Biochemist: The target's only tryptophan sits in the site this minibinder covers. The target is a WhiB family transcriptional regulator from Candidatus Saccharibacteria, with this sequence: MGLFRGAAIHEINLQNSARATANPSLGGGWQGKAACGSGDIELFLPPESGKIRKERAERAKKICRKCPVLRECLEDALEKGLNNESDGVLGGMTPRERREFIKSNGKNLD

The 84-residue binder starts as: SDLEKLIKKLDKELGGSFLSRLVKNLANGHSFAAIRSAIHQIVRRFAKKNGIKDPSIRRELRKYLIRRLRKELRKHRRRRRKSQ

Folding the sequences together gives this model.
Amino acid sequence: MGLFRGAAIHEINLQNSARATANPSLGGGWQGKAACGSGDIELFLPPESGKIRKERAERAKKICRKCPVLRECLEDALEKGLNNESDGVLGGMTPRERREFIKSNGKNLD
Amino acid sequence: SDLEKLIKKLDKELGGSFLSRLVKNLANGHSFAAIRSAIHQIVRRFAKKNGIKDPSIRRELRKYLIRRLRKELRKHRRRRRKSQ
């Protein structure tokens, strides 16, 4: 198996093997640069029910405003349709704010 | 098709140490964005393997994993406080 074949087979095997579900990639792309780190994880976990409290949302947004990959995060959330109350603050927006953004702009960022 | 049965199957495939490993990765500097991406990858792969096409079922599986992650984070924080 060559290097390129090994990489392709590895991805296919991850999708189809017993280990694929349990071994996700954590070190990829823009996510590695995000500011939502270990000390503030509770702010980014969605509420178990209902809407996120305004105080929590504002604390999470303060961190997001300093995030170097804020645009990438918002684009990802919009592309994946993460606009349910169970999705929490992503890309500096609550789910309600993302829904309103989509109504006004579609999924495209200016 | 029963969500509870799918959740039990997902737990078996992840294994007992999976969520504690995610908590350790958060403690070691991985962002929540990275952990969220990992949860999405897990649910996407599980859904593909099991023929799950309904987005609402995928959302419920993600909610389950987040609930479990929250429990592990609470355990992790309690252990750190007691060791201080």
């Amino acid at each position: 198996m060559g290097l390129f074949r090994g990489a392709a087979i590895h991805e296919i095997n991850l999708q189809n093997s017993a280990r694929a579900t349990a071994n996700p990639s954590l070190g990829g792309g823009w996510q590695g640069k995000a500011a939502c780190g270990s000390g503030d994880i509770e702010l980014f976990l969605p509420p178990e029910s209902g809407k996120i409290r305004k105080e929590r949302a504002e604390r999470a947004k303060k961190i997001c405003r300093k995030c170097p990959v804020l645009r990438e995060c918002l684009e990802d959330a919009l592309e994946k349709g993460l606009n349910n109350e169970s999705d929490g603050v992503l890309g500096g927006m609550t789910p309600r704010e993302r829904r309103e953004f989509i109504k006004s702009n579609g999924k495209n960022l200016d | 098709s029963d969500l509870e049965k799918l959740i039990k199957k997902l737990d078996k495939e992840l294994g007992g140490s999976f969520l504690s490993r995610l908590v350790k990765n958060l403690a070691n500097g991985h962002s929540f964005a990275a952990i969220r991406s990992a949860i999405h990858q897990i649910v996407r792969r599980f859904a593909k393997k099991n023929g799950i096409k309904d987005p609402s079922i995928r959302r419920e599986l993600r909610k389950y994993l987040i609930r479990r992650l929250r429990k592990e984070l609470r355990k992790h924080r309690r252990r750190r406080r007691k060791s201080q």

How do they meet?

Structural biologist: Every structure here is computed, and every effect reflects how a prediction model rates the interface, with nothing measured. Binder helix 3 rests Ala33 against that tryptophan, Trp30, and Phe32 against the target's Cys36, Ile41, Phe44 and Leu45. Helices 1 and 2 meet target residues between Thr21 and Leu26, while helix 4 offers arginines to the target's Glu42 and Glu48.

Biochemist: What comes of the first step, p.Glu13Leu with p.Arg77Tyr in the binder?

Structural biologist: Glu13, in helix 1, hydrogen-bonds to target Thr21, and Arg77, in helix 4, forms a salt bridge with target Glu42. The variant scores level with the start, which remains the incumbent. Leu13 grazes target Glu11 and Tyr77 meets target Ile41, so both polar links seem replaceable.

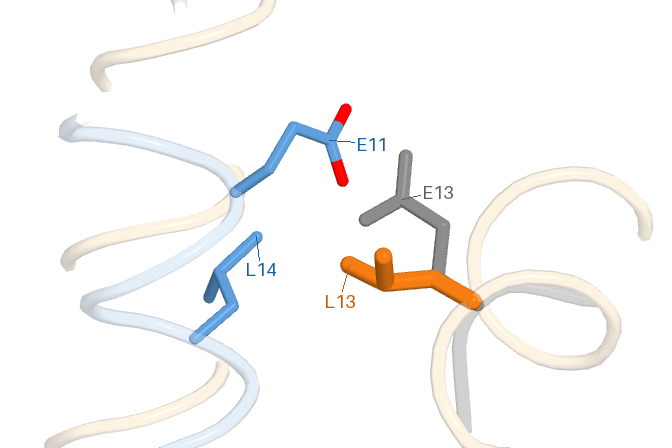
Binder p.Glu13Leu near target Glu11 and Leu14, with the old binder overlaid on the new pose, the old side chain gray, the new orange and target residues blue. Here and below, any dashes link polar atoms that lie close in one sampled model; the text counts only contacts that most of the models share.

Biochemist: And p.Asn25Val with p.Ser37His?

Structural biologist: Asn25, in helix 2, lies against target Leu26, and Ser37, in helix 3, against target Gln31. Predicted binding is about unchanged. Val25 only brushes Leu26, while His37 reaches it and neighboring Gly27, perhaps an even trade.

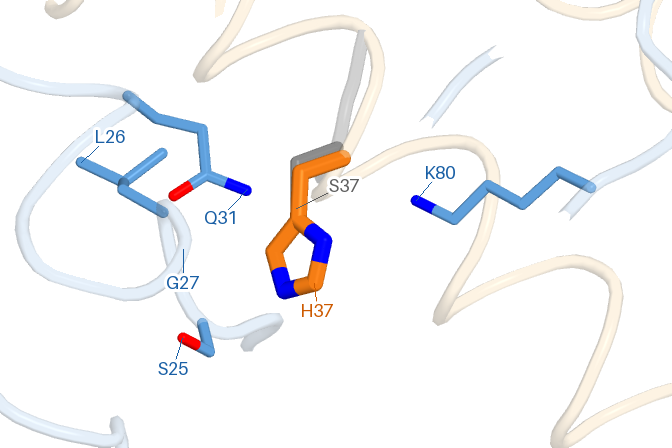
Binder p.Ser37His with target Leu26, Gly27 and Gln31.

Biochemist: What about p.His40Tyr and p.Arg44Lys, both in helix 3?

Structural biologist: His40 touches target Leu82, and Arg44 has no lasting partner. The pair is predicted to improve binding and gives a new incumbent. The binder shifts, Tyr40 spans target Lys80 and Leu82, and binder Arg67 pairs with target Glu48. Lys44 stays free, so the larger ring is a plausible cause, though the swaps aren't separated.

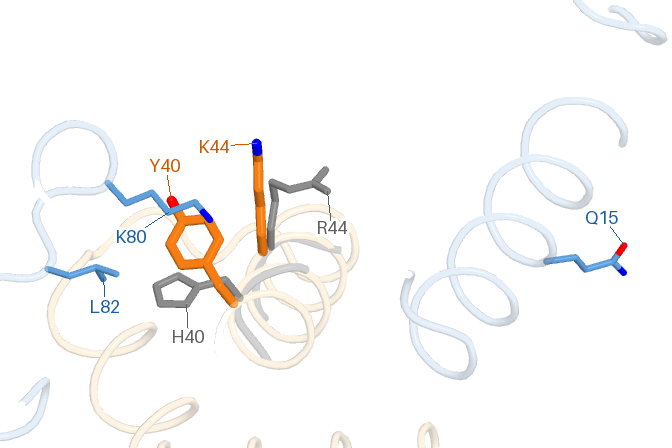
Binder p.His40Tyr and p.Arg44Lys with target Gln15, Lys80 and Leu82.

Biochemist: How do p.Arg36Met and p.Arg59Ala fare on that background?

Structural biologist: Arg36, in helix 3, holds target Asp87 by a salt bridge and a backbone hydrogen bond; Arg59, in helix 4, touches target Asn84. This design is expected to be a stronger binder, and both swaps carry forward. In a shifted pose, Met36 lies against target Asp87 and Leu90, Ala59 still meets Asn84, and binder Phe32 also reaches Leu90. Added nonpolar packing may outweigh the lost bridge.

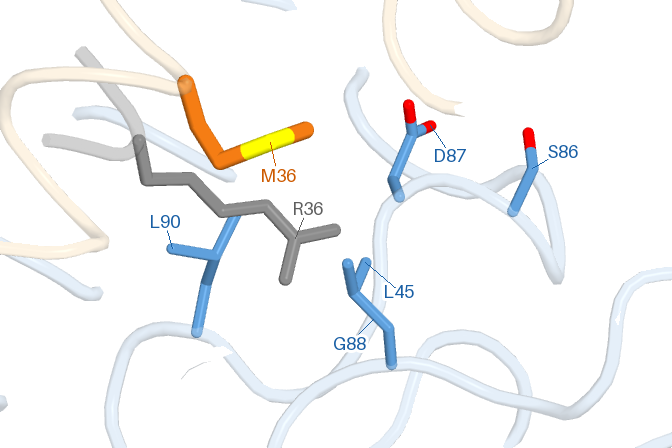
Binder p.Arg36Met among target Leu45, Asp87 and Leu90.

Biochemist: Then p.Phe32Thr with p.Lys63Pro?

Structural biologist: Phe32 contacts target Cys36, Ile41, Phe44, Leu45 and Leu90, with a backbone hydrogen bond to Cys36. Lys63, in helix 4, touches target Ser86. The result scores below the incumbent. Thr32 retains only packing against Cys36 and Ile41, while Pro63 keeps Ser86 but may strain its helix. Either could be responsible.

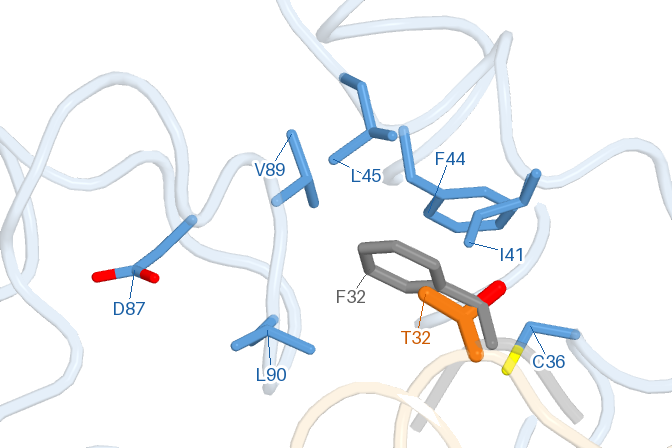
Binder p.Phe32Thr with target Cys36, Ile41, Phe44, Leu45 and Leu90.

Biochemist: What do p.Gln41Glu and p.Ile66Leu do?

Structural biologist: Gln41, in helix 3, meets target Thr21, and Ile66, in helix 4, meets target Leu45. The variant is predicted to bind about as well. Glu41 lets go and Leu66 keeps Leu45, suggesting that the Thr21 contact is dispensable and leucine an adequate substitute.

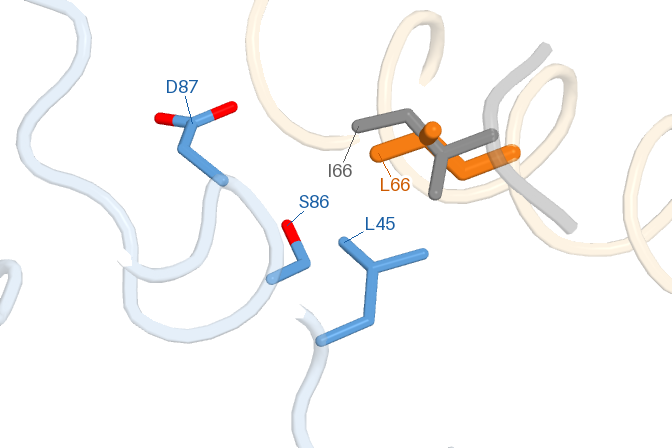
Binder p.Ile66Leu beside target Leu45, Ser86 and Asp87.

Biochemist: And two alanines, p.Glu13Ala and p.Arg45Ala?

Structural biologist: In this incumbent, Glu13 has no stable partner, and Arg45, in helix 3, just grazes target Ser17. The design scores about the same. Both alanines only skim the target, so there is probably little to lose here.

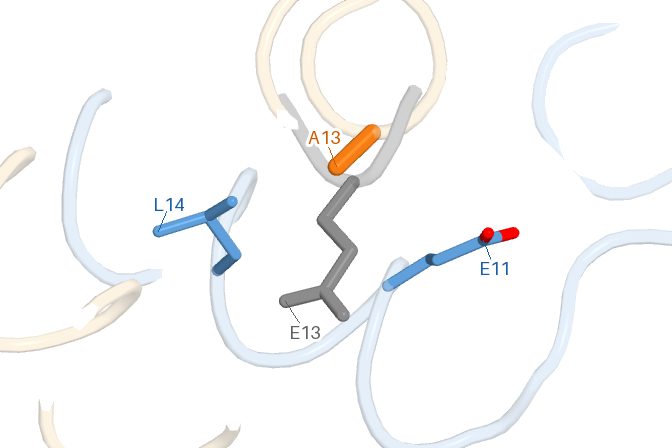
Binder p.Glu13Ala near target Glu11 and Leu14.

Biochemist: What happens with p.Phe32Ile and p.Gln41Trp?

Structural biologist: Phe32 occupies its nonpolar patch, and Gln41 touches target Thr21. This is a comparable predicted binder, so the incumbent stays. Ile32 keeps target Cys36, Ile41 and Phe44, and Trp41 finds target Lys80. Isoleucine may suffice, or new contacts may offset a loss.

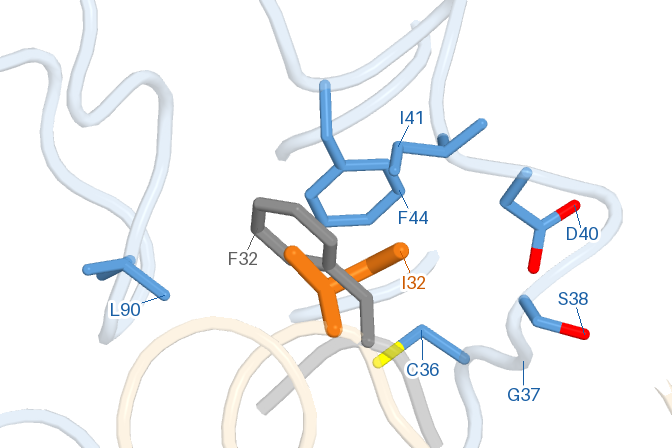
Binder p.Phe32Ile with target Cys36, Ile41 and Phe44.

Biochemist: How about p.Glu13Asp with p.Lys63Arg?

Structural biologist: Glu13 is unengaged, and Lys63 rests on target Ser86. Expected binding hardly changes. The pose moves, Asp13 stays free, and Arg63 keeps Ser86 while hydrogen-bonding to the backbone of target Glu48. That bond may merely replace one to water.

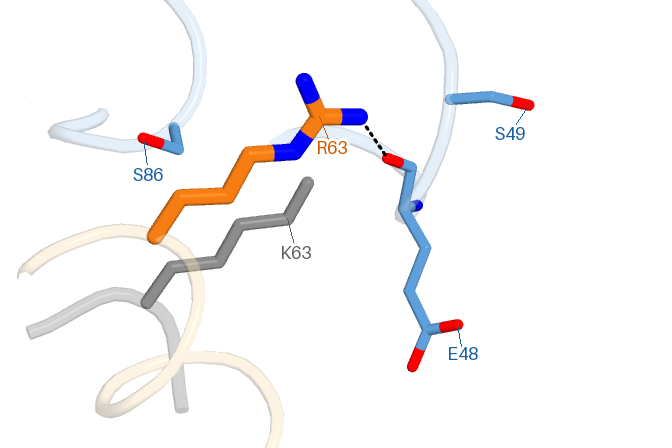
Binder p.Lys63Arg with target Glu48, Ser49 and Ser86.

Biochemist: And p.Leu26Ile with p.Ser37Asn?

Structural biologist: Binder Leu26, in helix 2, scarcely reaches target Ile41, while Ser37 hydrogen-bonds to target Gln31 and Lys80. The variant scores above the incumbent and replaces it. As the pose adjusts, Ile26 settles against Ile41, Asn37 keeps the Lys80 bond, and binder Ile66 gains target Ser86. Snugger packing may explain it, but neither swap is isolated.

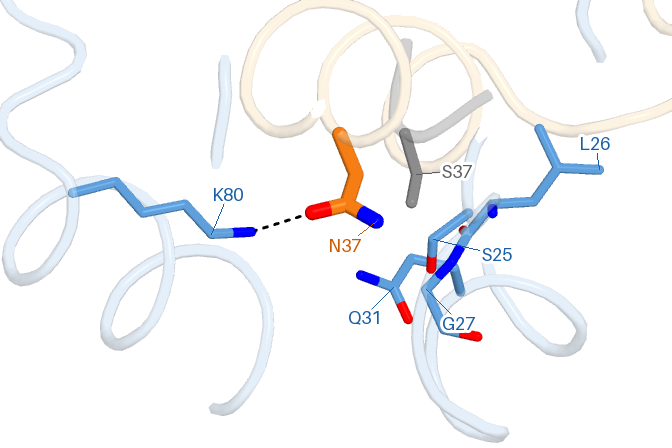
Binder p.Ser37Asn with target Gln31 and Lys80.

Biochemist: Where do p.Ile26Met and p.Arg70Lys lead?

Structural biologist: Ile26 touches target Ile41. Arg70, in helix 4, bridges to target Glu42, lies on Leu45 and hydrogen-bonds to the Pro46 backbone. These swaps are predicted to impair binding. The pose shifts; Met26 keeps Ile41, and Lys70 keeps Leu45 and Pro46 but loses Glu42. Lysine probably cannot serve as many partners as arginine's broad tip, though methionine may contribute.

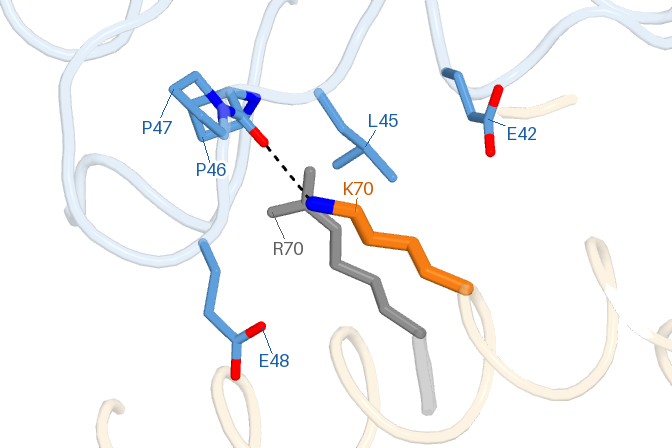
Binder p.Arg70Lys with target Glu42, Leu45 and Pro46.

Biochemist: What of p.Asn37Tyr with p.Arg67Tyr?

Structural biologist: Asn37 bonds to target Lys80, and Arg67, in helix 4, brushes target Glu48. The step leaves predicted binding much the same. Tyr37 spreads over target Ser25, Leu26, Gly27, Gln31 and Lys80, while Tyr67 remains peripheral. Wider packing perhaps just repays the lost hydrogen bond.

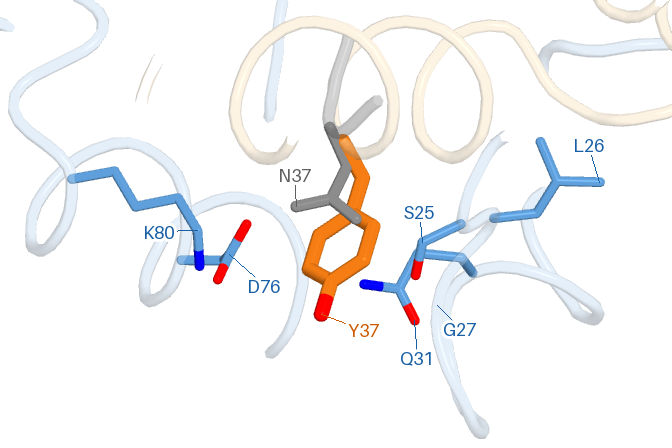
Binder p.Asn37Tyr among target Ser25, Leu26, Gly27, Gln31 and Lys80.

Biochemist: And p.Ile26Val with p.Lys63Arg?

Structural biologist: Ile26 meets target Ile41, and Lys63 meets target Ser86. The design scores on a par with the incumbent, which stays. Both replacements keep those partners, consistent with their similar chemistry.

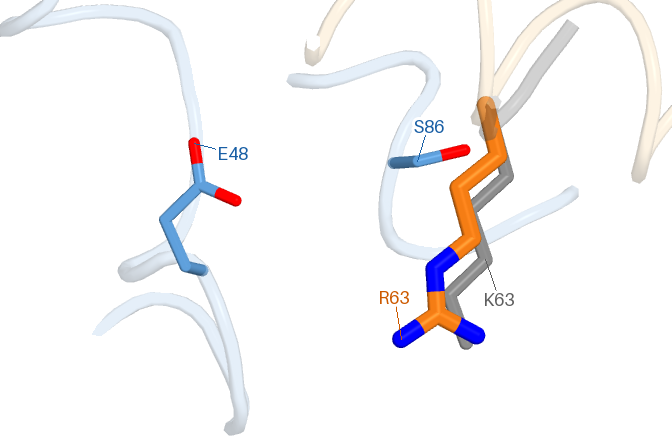
Binder p.Lys63Arg near target Glu48 and Ser86.

Biochemist: How do p.Tyr40Gln and p.Arg74Tyr turn out?

Structural biologist: Tyr40 leans on target Lys80, and Arg74, in helix 4, pairs with target Glu48. This is a far poorer predicted binder. Gln40 still touches Lys80, but Tyr74 finds no steady partner, and in the altered pose binder Arg70 loses target Glu42. Losing both the ring at 40 and those salt bridges could account for it.

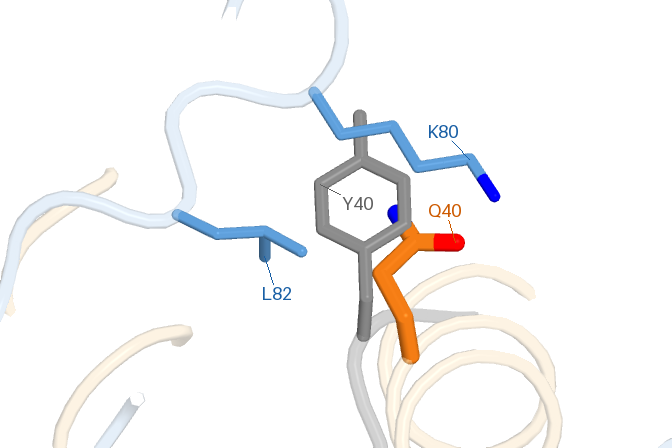
Binder p.Tyr40Gln beside target Lys80 and Leu82.

Biochemist: What about p.Tyr40Arg with p.Ile66Lys?

Structural biologist: Tyr40 has its Lys80 contact, and Ile66 touches target Leu45 and Ser86. The variant is predicted to bind much worse. The binder moves, with Arg40 bonding to the backbone of target Lys80 and touching Leu82. Lys66 leaves Leu45 to bond with target Ser86 and Asp87, while binder Arg62 loses its Asp87 bridge. The new polar links apparently cannot replace what is lost.

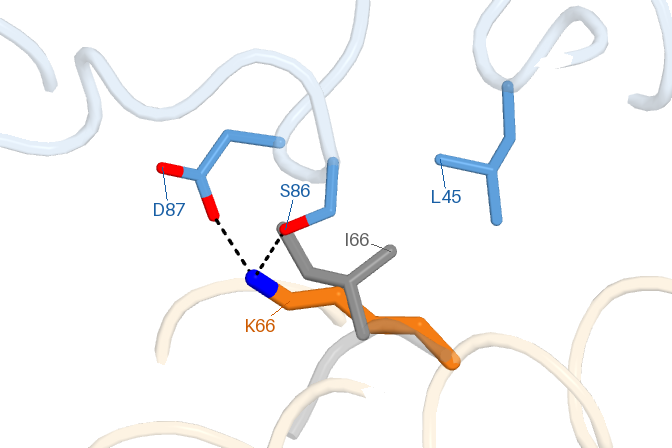
Binder p.Ile66Lys with target Leu45, Ser86 and Asp87.

Biochemist: And p.Ser31Gln with p.Phe32Val?

Structural biologist: Ser31, in the loop before helix 3, bonds to the backbone of target Gln31 and touches Cys36, while Phe32 covers its usual patch. The design is expected to be a weaker binder. In a changed pose, binder Gln31 bonds to target Gly32 instead, and Val32 misses target Leu45 and Leu90. Isoleucine misses them too without an overall penalty, so valine's smaller size or the loop swap may matter.

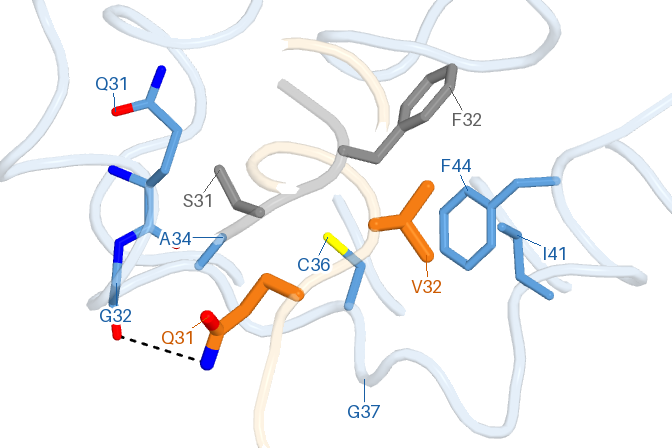
Binder p.Phe32Val and p.Ser31Gln with target Gly32, Cys36, Ile41 and Phe44.

Biochemist: What follows from p.Ile26Arg and p.Arg62Gln?

Structural biologist: Ile26 sits against target Ile41, and Arg62, in helix 4, lies on target Leu82 and bridges to Asp87. The pair scores below the incumbent. The pose shifts, Arg26 holds no regular contact, and Gln62 only skims Leu82 and Asp87. Either loss could explain the drop.

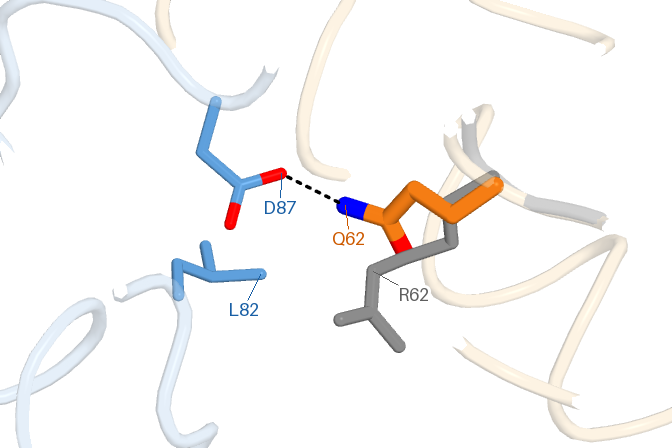
Binder p.Arg62Gln near target Leu82 and Asp87, with the old binder overlaid on the new pose.

Biochemist: Which design is best overall?

Structural biologist: The incumbent carrying p.Leu26Ile, p.Arg36Met, p.Ser37Asn, p.His40Tyr, p.Arg44Lys and p.Arg59Ala. It is predicted to bind far better than the start, with a confidently modelled interface. Its sequence is: SDLEKLIKKLDKELGGSFLSRLVKNIANGHSFAAIMNAIYQIVKRFAKKNGIKDPSIRAELRKYLIRRLRKELRKHRRRRRKSQ

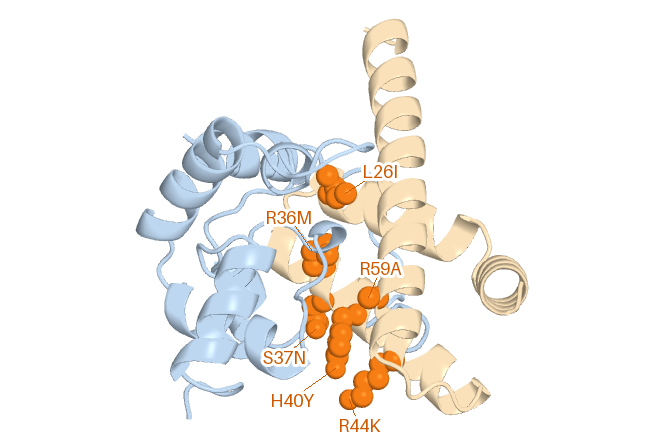
The final complex, with the target pale blue, the binder pale orange and side chains that differ from the start as orange spheres.

Biochemist: So what does this target want from a binder?

Structural biologist: The predictions favor nonpolar cover for the target's Ile41, Phe44, Leu45 and Leu90. On the binder, that means phenylalanine or perhaps isoleucine at 32, isoleucine or valine at 26, and isoleucine or leucine at 66. Nearby, they favor binder Met36 against target Asp87, and binder Tyr40 and Asn37 facing target Lys80. Around that core, binder arginines at 62, 70 and 74 pair with target Asp87, Glu42 and Glu48, respectively.

Because swaps come in pairs, individual preferences remain inferences. Binder positions 13, 41 and 45 look tolerant. The predictions argue against positive charges at 26 or 66, small side chains at 32, proline within helix 4, and giving up the ring at 40 or those arginine salt bridges.